The target was a UspA domain-containing protein from Chytriomycetaceae.

Target sequence: MSAAKTLNYEDVTQGYNPEAWKKDILHGRIIAIAIGTKDGSEDGSKAFYWTINNLLATSKNIGNKLVLLTGVAEKSSEPDLNVARQLLATHVSRVKTAGIDVDAVPVRALILKGDVRTSVCDAVDELGVDVLVVGTRGLGAVKRVVLGSVSDYLSKNVSCTCIIAK

Starting binder sequence: HHHRLFRLRIRIVADDDDELRRPLSGVEEDDEFVYIKHRNGTFFYQASADADDDDSSSSVATDEEFRIAVSSFIFYLLDSDRSQ

Structure prediction before any mutation:
């Protein structure tokens, strides 16, 4: 493992089991969702529910795993970290409320520290993410679909399939 | 529940920065779309609420048929990646 590419993050997953997250031919896909804290928290929630409804609920959850990602600055204050922790905790709770069996679909939740654009790309590489789902910025002040700068960067630069969903 | 009928459009989109900028009339509030960036291509799926046969590339589907079509295609793309 290269020390020059160490991913800086806080893992807020309850009950993380590394053995359940080994990639092999018997495991399904690792699906990640980027949930924004600053430029589209509602847009992140739309990408989240789209993923639940269209990738997890409408297809068989055969070995699939879910990673919830959000980003903060590398030297974030405790209040900023608490916002990120609450955002992820809320979405973990929403997975359960949506009826997803978290024993069958393991969930990780990570707060990435640093430039969110490069941090998400690095997380995709390090975690072996098969598909990343991101949202649009929604209907901004001008009532049209607008791709946020983070989502645009990710769609062009992640090494996995990238889905932009509304 | 009754299933709504949706107009399904599937397009292969040129890979550039403007593919999400819509020169057509904007996406309605309850329209659903999926933009898929994959190494084999870029794909765009759109569902419109009313089934209206004014587009030769469209078909009529229930909302469940639309979701199955999109999810099946996404997993097909993901399976092609796993064969590496």
């Amino acid at each position: 493992m290269s020390a020059a590419k160490t991913l800086n993050y806080e893992d807020v997953t309850q009950g993380y089991n590394p053995e359940a997250w080994k990639k092999d031919i018997l495991h399904g896909r690792i699906i990640a969702i980027a949930i924004g804290t600053k430029d589209g928290s509602e847009d992140g929630s739309k990408a989240f529910y789209w993923t639940i409804n269209n990738l997890l609920a409408t297809s068989k959850n055969i070995g699939n795993k879910l990673v919830l990602l959000t980003g903060v600055a590398e030297k974030s204050s405790e209040p900023d970290l608490n916002v990120a922790r609450q955002l992820l905790a809320t979405h973990v709770s929403r997975v359960k409320t949506a009826g997803i069996d978290v024993d069958a679909v393991p969930v990780r939740a990570l707060i990435l520290k640093g430039d969110v654009r490069t941090s998400v790309c690095d997380a995709v590489d390090e975690l072996g993410v098969d598909v990343l789902v991101v949202g649009t910025r929604g209907l901004g002040a001008v009532k049209r679909v607008v791709l946020g700068s983070v989502s645009d960067y990710l769609s062009k630069n992640v090494s996995c399939t990238c889905i932009i969903a509304k | 529940h009754h299933h709504r009928l949706f107009r399904l459009r599937i397009r292969i989109v040129a890979d550039d920065d403007d593919e999400l900028r819509r020169p057509l009339s904007g996406v309605e509030e309850d329209d659903e779309f999926v933009y898929i960036k994959h190494r084999n291509g870029t794909f765009f799926y759109q569902a419109s609420a009313d089934a209206d046969d004014d587009d030769s590339s469209s078909s009529v589907a229930t909302d469940e048929e639309f979701r199955i079509a999109v999810s099946s295609f996404i997993f097909y793309l993901l399976d092609s990646d796993r064969s590496q």

Every structure and binding outcome described here was predicted by computation, and none was measured.

## Variant 1: E32S and K37M

Both changes lay in the binder's first strand. E32 had grazed target K166, and K37 had shared a backbone hydrogen bond with target C162. Introducing the pair brought no real shift in predicted binding, so the starting design remained the reference, the design to beat.

S32 still grazed K166, while M37 kept the backbone bond and added packing against target S155 and C162. Bonds between backbones can survive a change of side chain. The added packing may have been offset by binder L20 losing target L147 and I164.

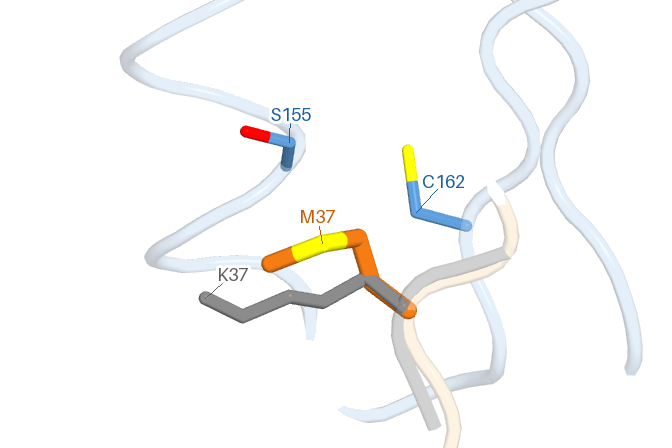
K37M beside target S155 and C162, with the old side chain in gray, the new one in orange and target residues in blue. In every panel, a dashed line is a polar contact in that particular model; the text goes by what most predictions agree on, which may be fewer bonds.

## Variant 2: F75L and R82K

In the binder's second helix, F75 had rested against target R29, L55 and S59, and R82 had sat near the like charge of R29. The variant probably bound about as strongly as the reference, according to the prediction, and was set aside.

The smaller L75 only brushed R29 and L55. K82 met target H27 but remained a positive charge near R29. Elsewhere, binder S71 gained target N54 while binder I74 lost L55, so gains and losses may have balanced.

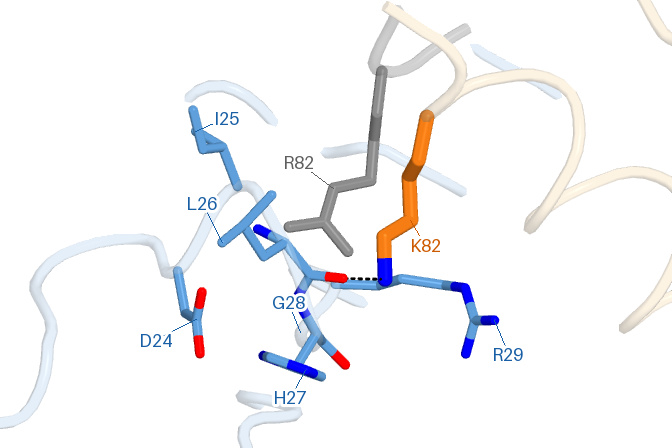
R82K beside the target stretch from D24 to R29.

## Variant 3: S25A and F75Y

Binder S25, in the first helix, had made no lasting target contact, while F75 had lain against target R29, L55 and S59. The effect on predicted binding was favorable, and this variant became the reference.

A25 just reached target R144. Y75 packed against target R29, L55 and K60, and hydrogen-bonded to N64 and the backbone of L55. Tyrosine keeps the aromatic ring and adds a hydroxyl, a plausible advantage where greasy and polar groups meet. Alanine also favors helices, however, and neither change was tested alone.

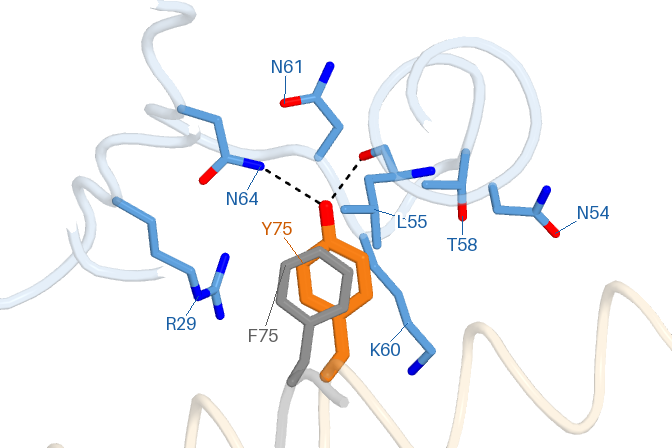
F75Y among target residues including R29, L55, K60 and N64.

## Variant 4: E29D and F33W

Binder E29, in a loop, had touched target L139 and made a backbone hydrogen bond to K166. F33, in the first strand, had contacted target T136, V145, I164 and K166, pairing its backbone with that of K166. The binder with both changes was expected to bind about as avidly as the reference, which stayed in place.

D29 kept its contacts and added a salt bridge to K166. W33 touched the same four residues but lost the backbone pairing. One may have compensated for the other.

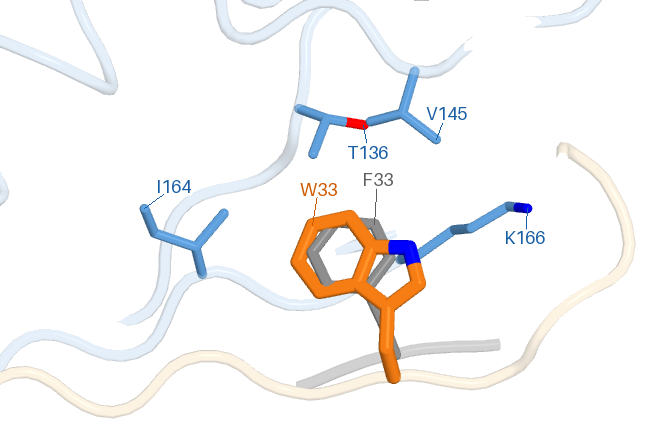
F33W with target T136, V145, I164 and K166.

## Variant 5: I36L

I36, in the binder's first strand, had packed against target I163. The model said that leucine weakened the interface, and the change was dropped.

L36 reached target T161 as well as I163, but binder F33 lost target V145. Leucine branches farther from the backbone than isoleucine, and in this setting its shape may have nudged the strand at a neighbor's expense.

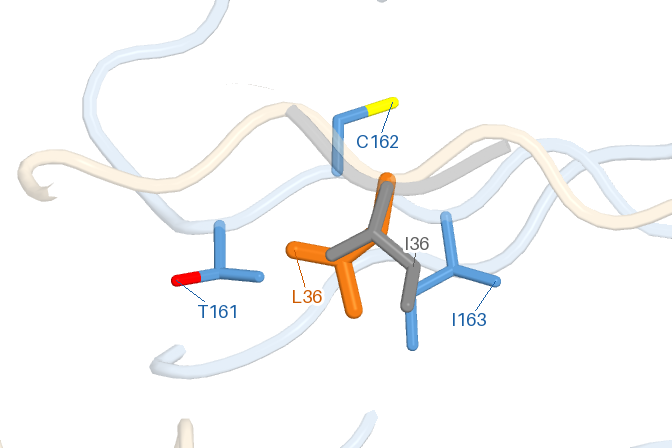
I36L beside target T161, C162 and I163.

## Variant 6: F33Y

The ring of binder F33 had lain among target T136, V145, I164 and K166. Introducing tyrosine left predicted binding about level, and phenylalanine stayed.

Y33 preserved the backbone pairing with K166 and all the packing except that with I164. Binder V27 and E29 lost target V145 and L139, respectively. The added hydroxyl found no hydrogen-bond partner on the target, which may explain why it offered no advantage.

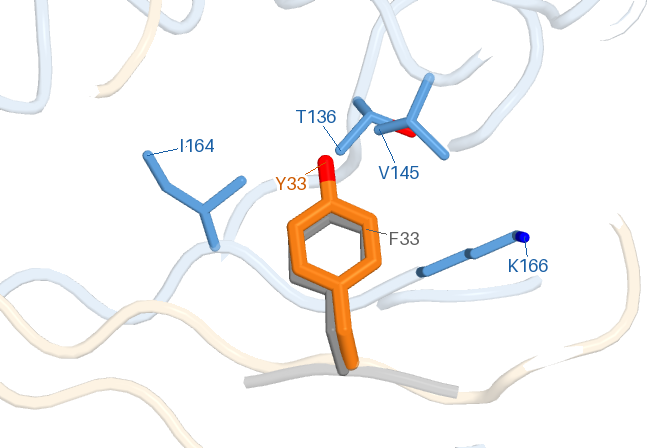
F33Y with target T136, V145, I164 and K166.

## Variant 7: I74H

From the binder's second helix, I74 had pressed against target W50, L55 and I163. The I74H variant was predicted to bind far less strongly and was discarded.

The model could not place the binder reliably, so no new contacts could be read. Those three target residues form a hydrophobic patch, where burying histidine's polar nitrogens without partners would probably be costly.

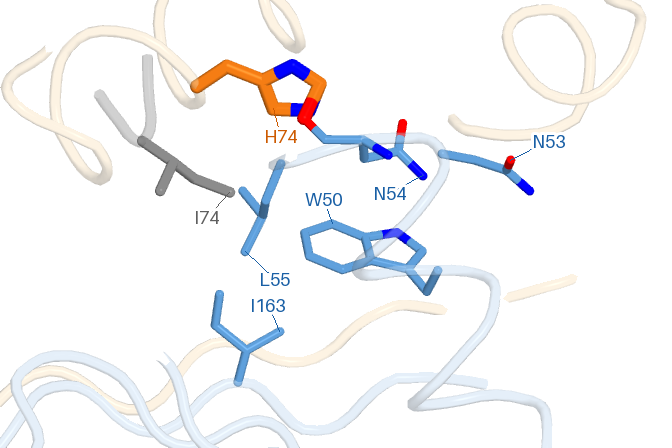
I74H near target residues including W50, L55 and I163.

## Variant 8: E29T and L78I

Binder E29 had touched target L139 and bonded through its backbone to K166. L78, in the second helix, had contacted target R29, V131 and T161. The effect on computed binding was detrimental, and neither change was kept.

T29 retained the backbone bond but lost L139, and I78 retained R29 and V131 but lost T161. Both new side chains branch close to the backbone and may have lacked the necessary reach, though either change could have caused the decline.

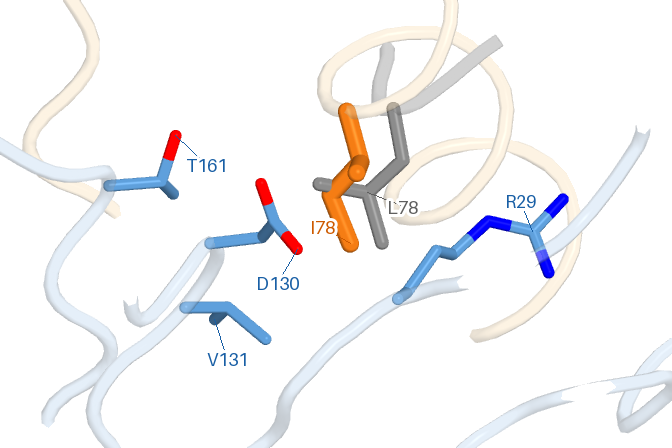
L78I with target R29, D130, V131 and T161.

## Variant 9: V34R

V34, in the binder's first strand, had leaned against target W50. The binder with V34R was expected to bind far less avidly than the reference, so valine stayed.

No trustworthy arrangement of the complex emerged. A long, charged arginine probably fitted poorly where a compact hydrophobic group had sat, and may have disturbed the backbone pairing on either side.

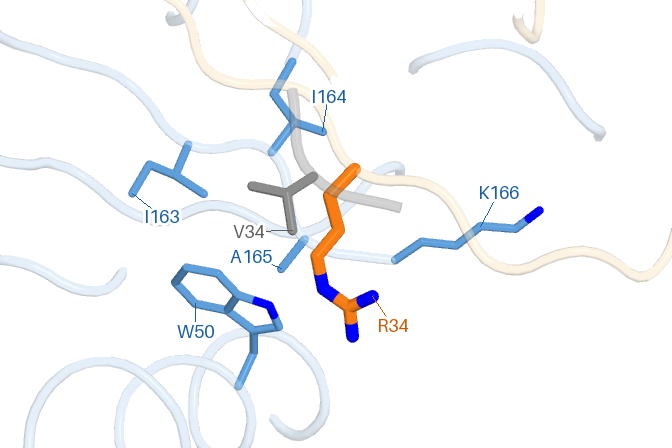
V34R near target W50 and residues I163 to K166.

## Variant 10: L78Y and R82K

Binder L78 had contacted target R29, V131 and T161. In the current reference, R82 had hydrogen-bonded to the backbone of target L26, H27 and G28 and lain against H27 and the like-charged R29. The model said the pair greatly weakened the interface, and it was discarded.

The binder's position was too uncertain to assign contacts. Crowding by the bulky Y78 was the likelier cause, since R82K had been tolerated in variant 2, but that was a different background and L78Y was never isolated.

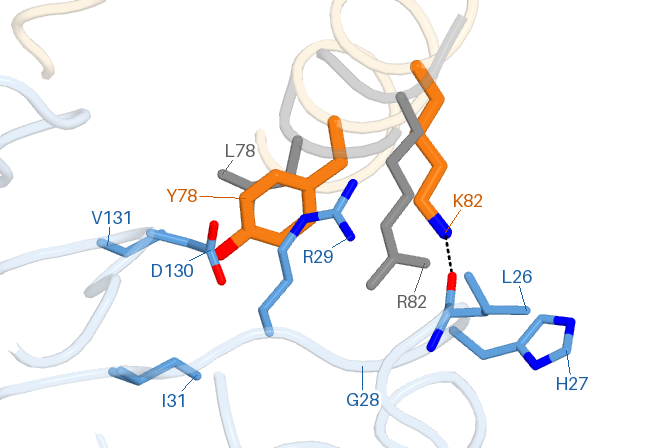
L78Y and R82K near target residues including H27, R29 and V131.

## Variant 11: R82Q

Binder R82 had bonded to the backbone of target L26, H27 and G28, despite lying near the positive R29. Introducing glutamine produced no clear shift in predicted binding, and the reference was unchanged.

Q82 only skimmed H27 and R29. Removing the charge repulsion may have made up for the lost hydrogen bonds.

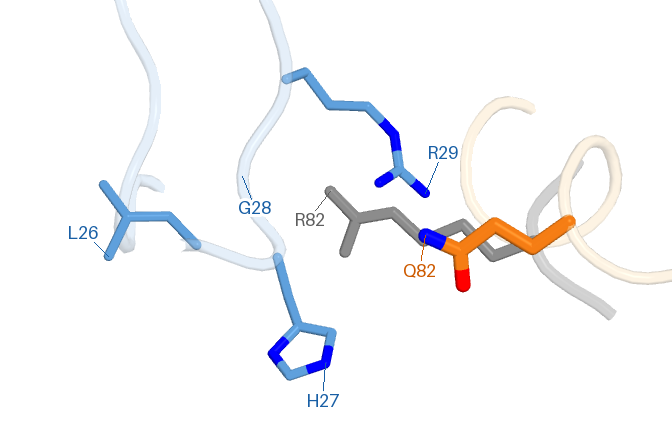
R82Q beside target L26, H27, G28 and R29.

## Variant 12: V70I

V70, in the binder's second helix, had only grazed target W50. The V70I variant was predicted to bind about as strongly as the reference and was not adopted.

I70 brushed target N54 instead, and binder F33 lost target V145. The extra carbon apparently traded one marginal contact for another.

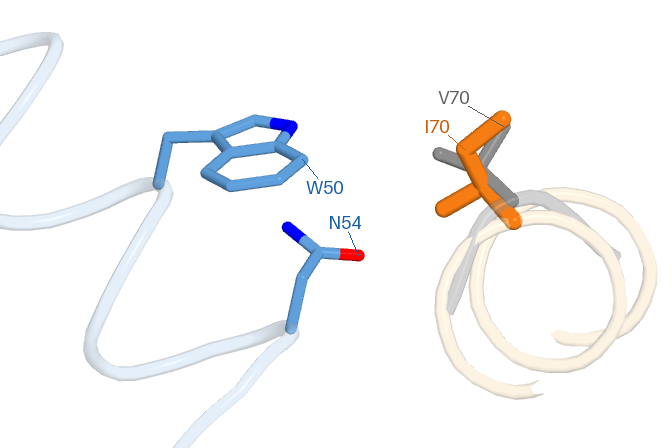
V70I near target W50 and N54.

## Variant 13: P23L

P23, in the binder's first helix, had made no persistent contact with the target. The effect of P23L on predicted binding was favorable, and it joined S25A and F75Y in the new reference.

L23 made no persistent contact either. Binder K37 gained a hydrogen bond to the backbone of target S155, while binder L20 lost target I164. Proline cannot donate a backbone hydrogen bond, so replacing it may have steadied the helix and helped indirectly.

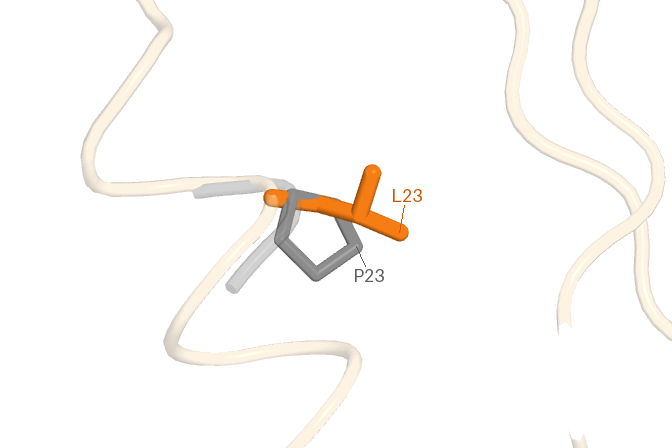
P23L, with no target residue close enough to be drawn.

## Variant 14: I36L

This repeated the change from variant 5, now with L23 present. Binder I36 had again rested against target I163. The binder with I36L was expected to bind more avidly than the reference, and replaced it.

As before, L36 reached target T161 and I163. Binder D17 exchanged a backbone hydrogen bond to target K156 for a salt bridge, but approached the like-charged D152. Binder V27 gained target K166, R21 lost its salt bridge to D152, and F33 lost I164. These contacts did not clearly explain the reversal, which suggested that leucine's value depended on the surrounding structure.

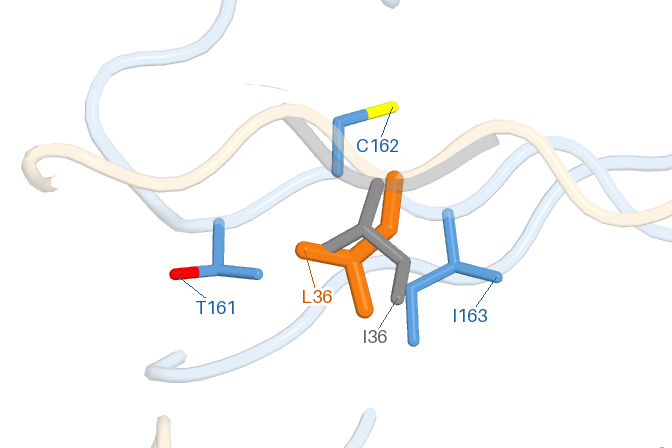
I36L beside target T161, C162 and I163, in the binder carrying L23.

## Variant 15: R82T

Binder R82 had by now bonded to the backbone of target H27 and lain against R29. The model said that threonine weakened the interface, so arginine stayed.

T82 held no lasting target contact. Binder L78 lost target T161, and binder R67 lost its hydrogen bond to N54, although R67 gained N53 and binder E29 gained L139. Since lysine and glutamine had been tolerated, length or helix preference probably mattered more here than charge.

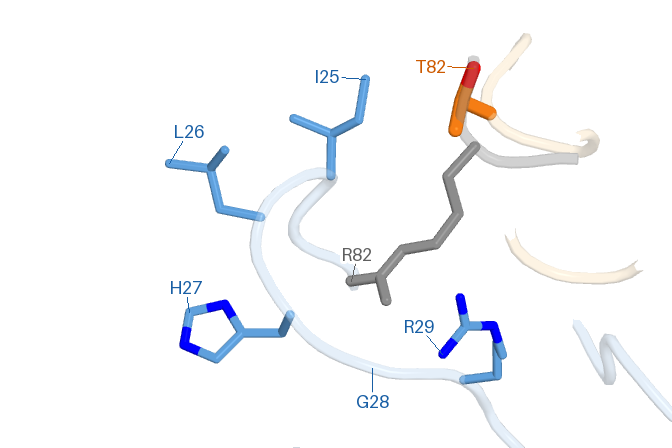
R82T beside the target stretch from I25 to R29.

## Variant 16: F33W

In this reference, binder F33 had touched target T136 and paired its backbone with K166. Introducing tryptophan alone brought a large decline in predicted binding, and it was not kept.

W33 spread across target T136, V145, I164 and K166 but lost the backbone pairing. Binder E32 lost its hydrogen bond and packing with target W50, and binder V27 lost K166, while R67 gained target N53. The larger ring may have displaced the strand. In variant 4, the D29 salt bridge or the different background may have masked that cost.

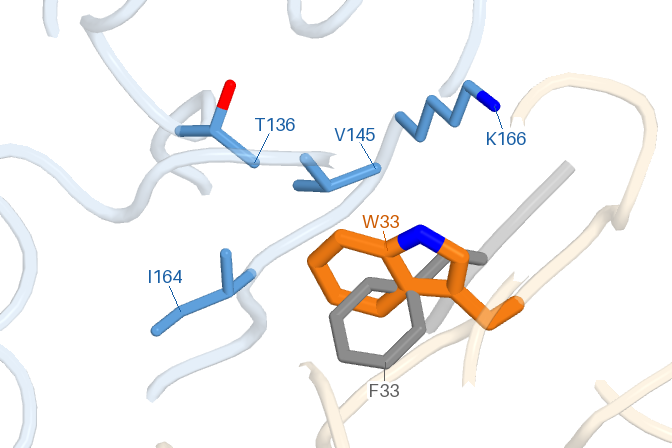
F33W with target T136, V145, I164 and K166, in the binder carrying L23 and L36.

## Variant 17: E32D and F33H

Binder E32 had hydrogen-bonded to target W50 and lain against it, while F33 had touched target T136 and paired with K166. The variant was predicted to bind far less strongly and was discarded.

The model found no dependable placement for the binder. The shorter aspartate may have fallen short of W50, and histidine may have been too polar for its site, but their effects could not be separated.

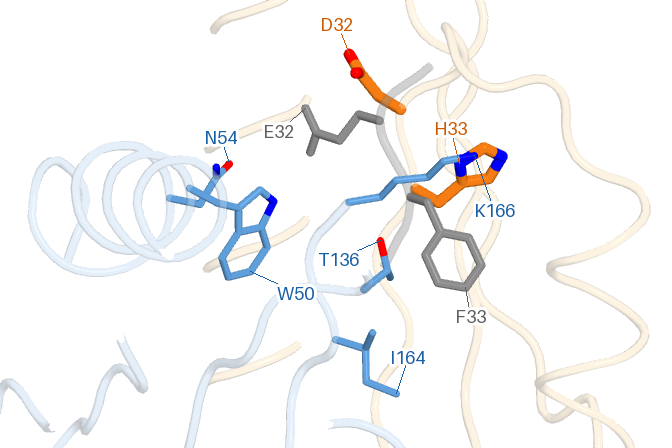
E32D and F33H near target residues including W50, T136 and K166.

## What the target wants from a binder

The best design was variant 14, carrying P23L, S25A, I36L and F75Y. It was predicted to bind far better than the starting design, with a confidently modelled interface.

Final binder sequence: HHHRLFRLRIRIVADDDDELRRLLAGVEEDDEFVYLKHRNGTFFYQASADADDDDSSSSVATDEEFRIAVSSFIYYLLDSDRSQ

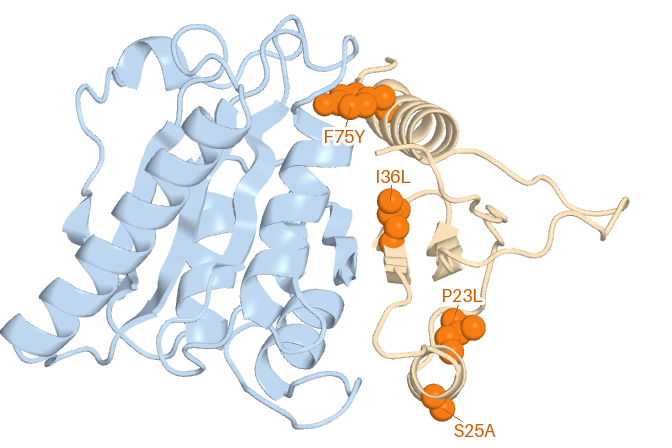
The final complex, with the target in pale blue, the binder in pale orange and side chains that differ from the start as orange spheres.

The predictions favored a binder strand whose backbone paired, at positions 33, 35 and 37, with target K166, I164 and C162. Along it, they favored phenylalanine or tyrosine at 33, compact valine at 34, and leucine at 36 once L23 was present. E32 supplied a hydrogen bond to target W50. In the first helix, leucine was preferred to proline at 23, even without a target contact.

On the second helix, the predictions favored hydrophobic I74 against target W50 and L55, and L78 against V131 and T161. Tyrosine at 75, gained alongside A25, combined packing with hydrogen bonds. D79 formed a salt bridge with target R29, and position 82 accepted long polar side chains.

The predictions argued against arginine at 34, histidine at 74, threonine at 82 and tryptophan at 33, where extra packing came with the loss of backbone pairing. Isoleucine or tyrosine at 78 and histidine at 33 also looked unfavorable, though each was tested only alongside another change.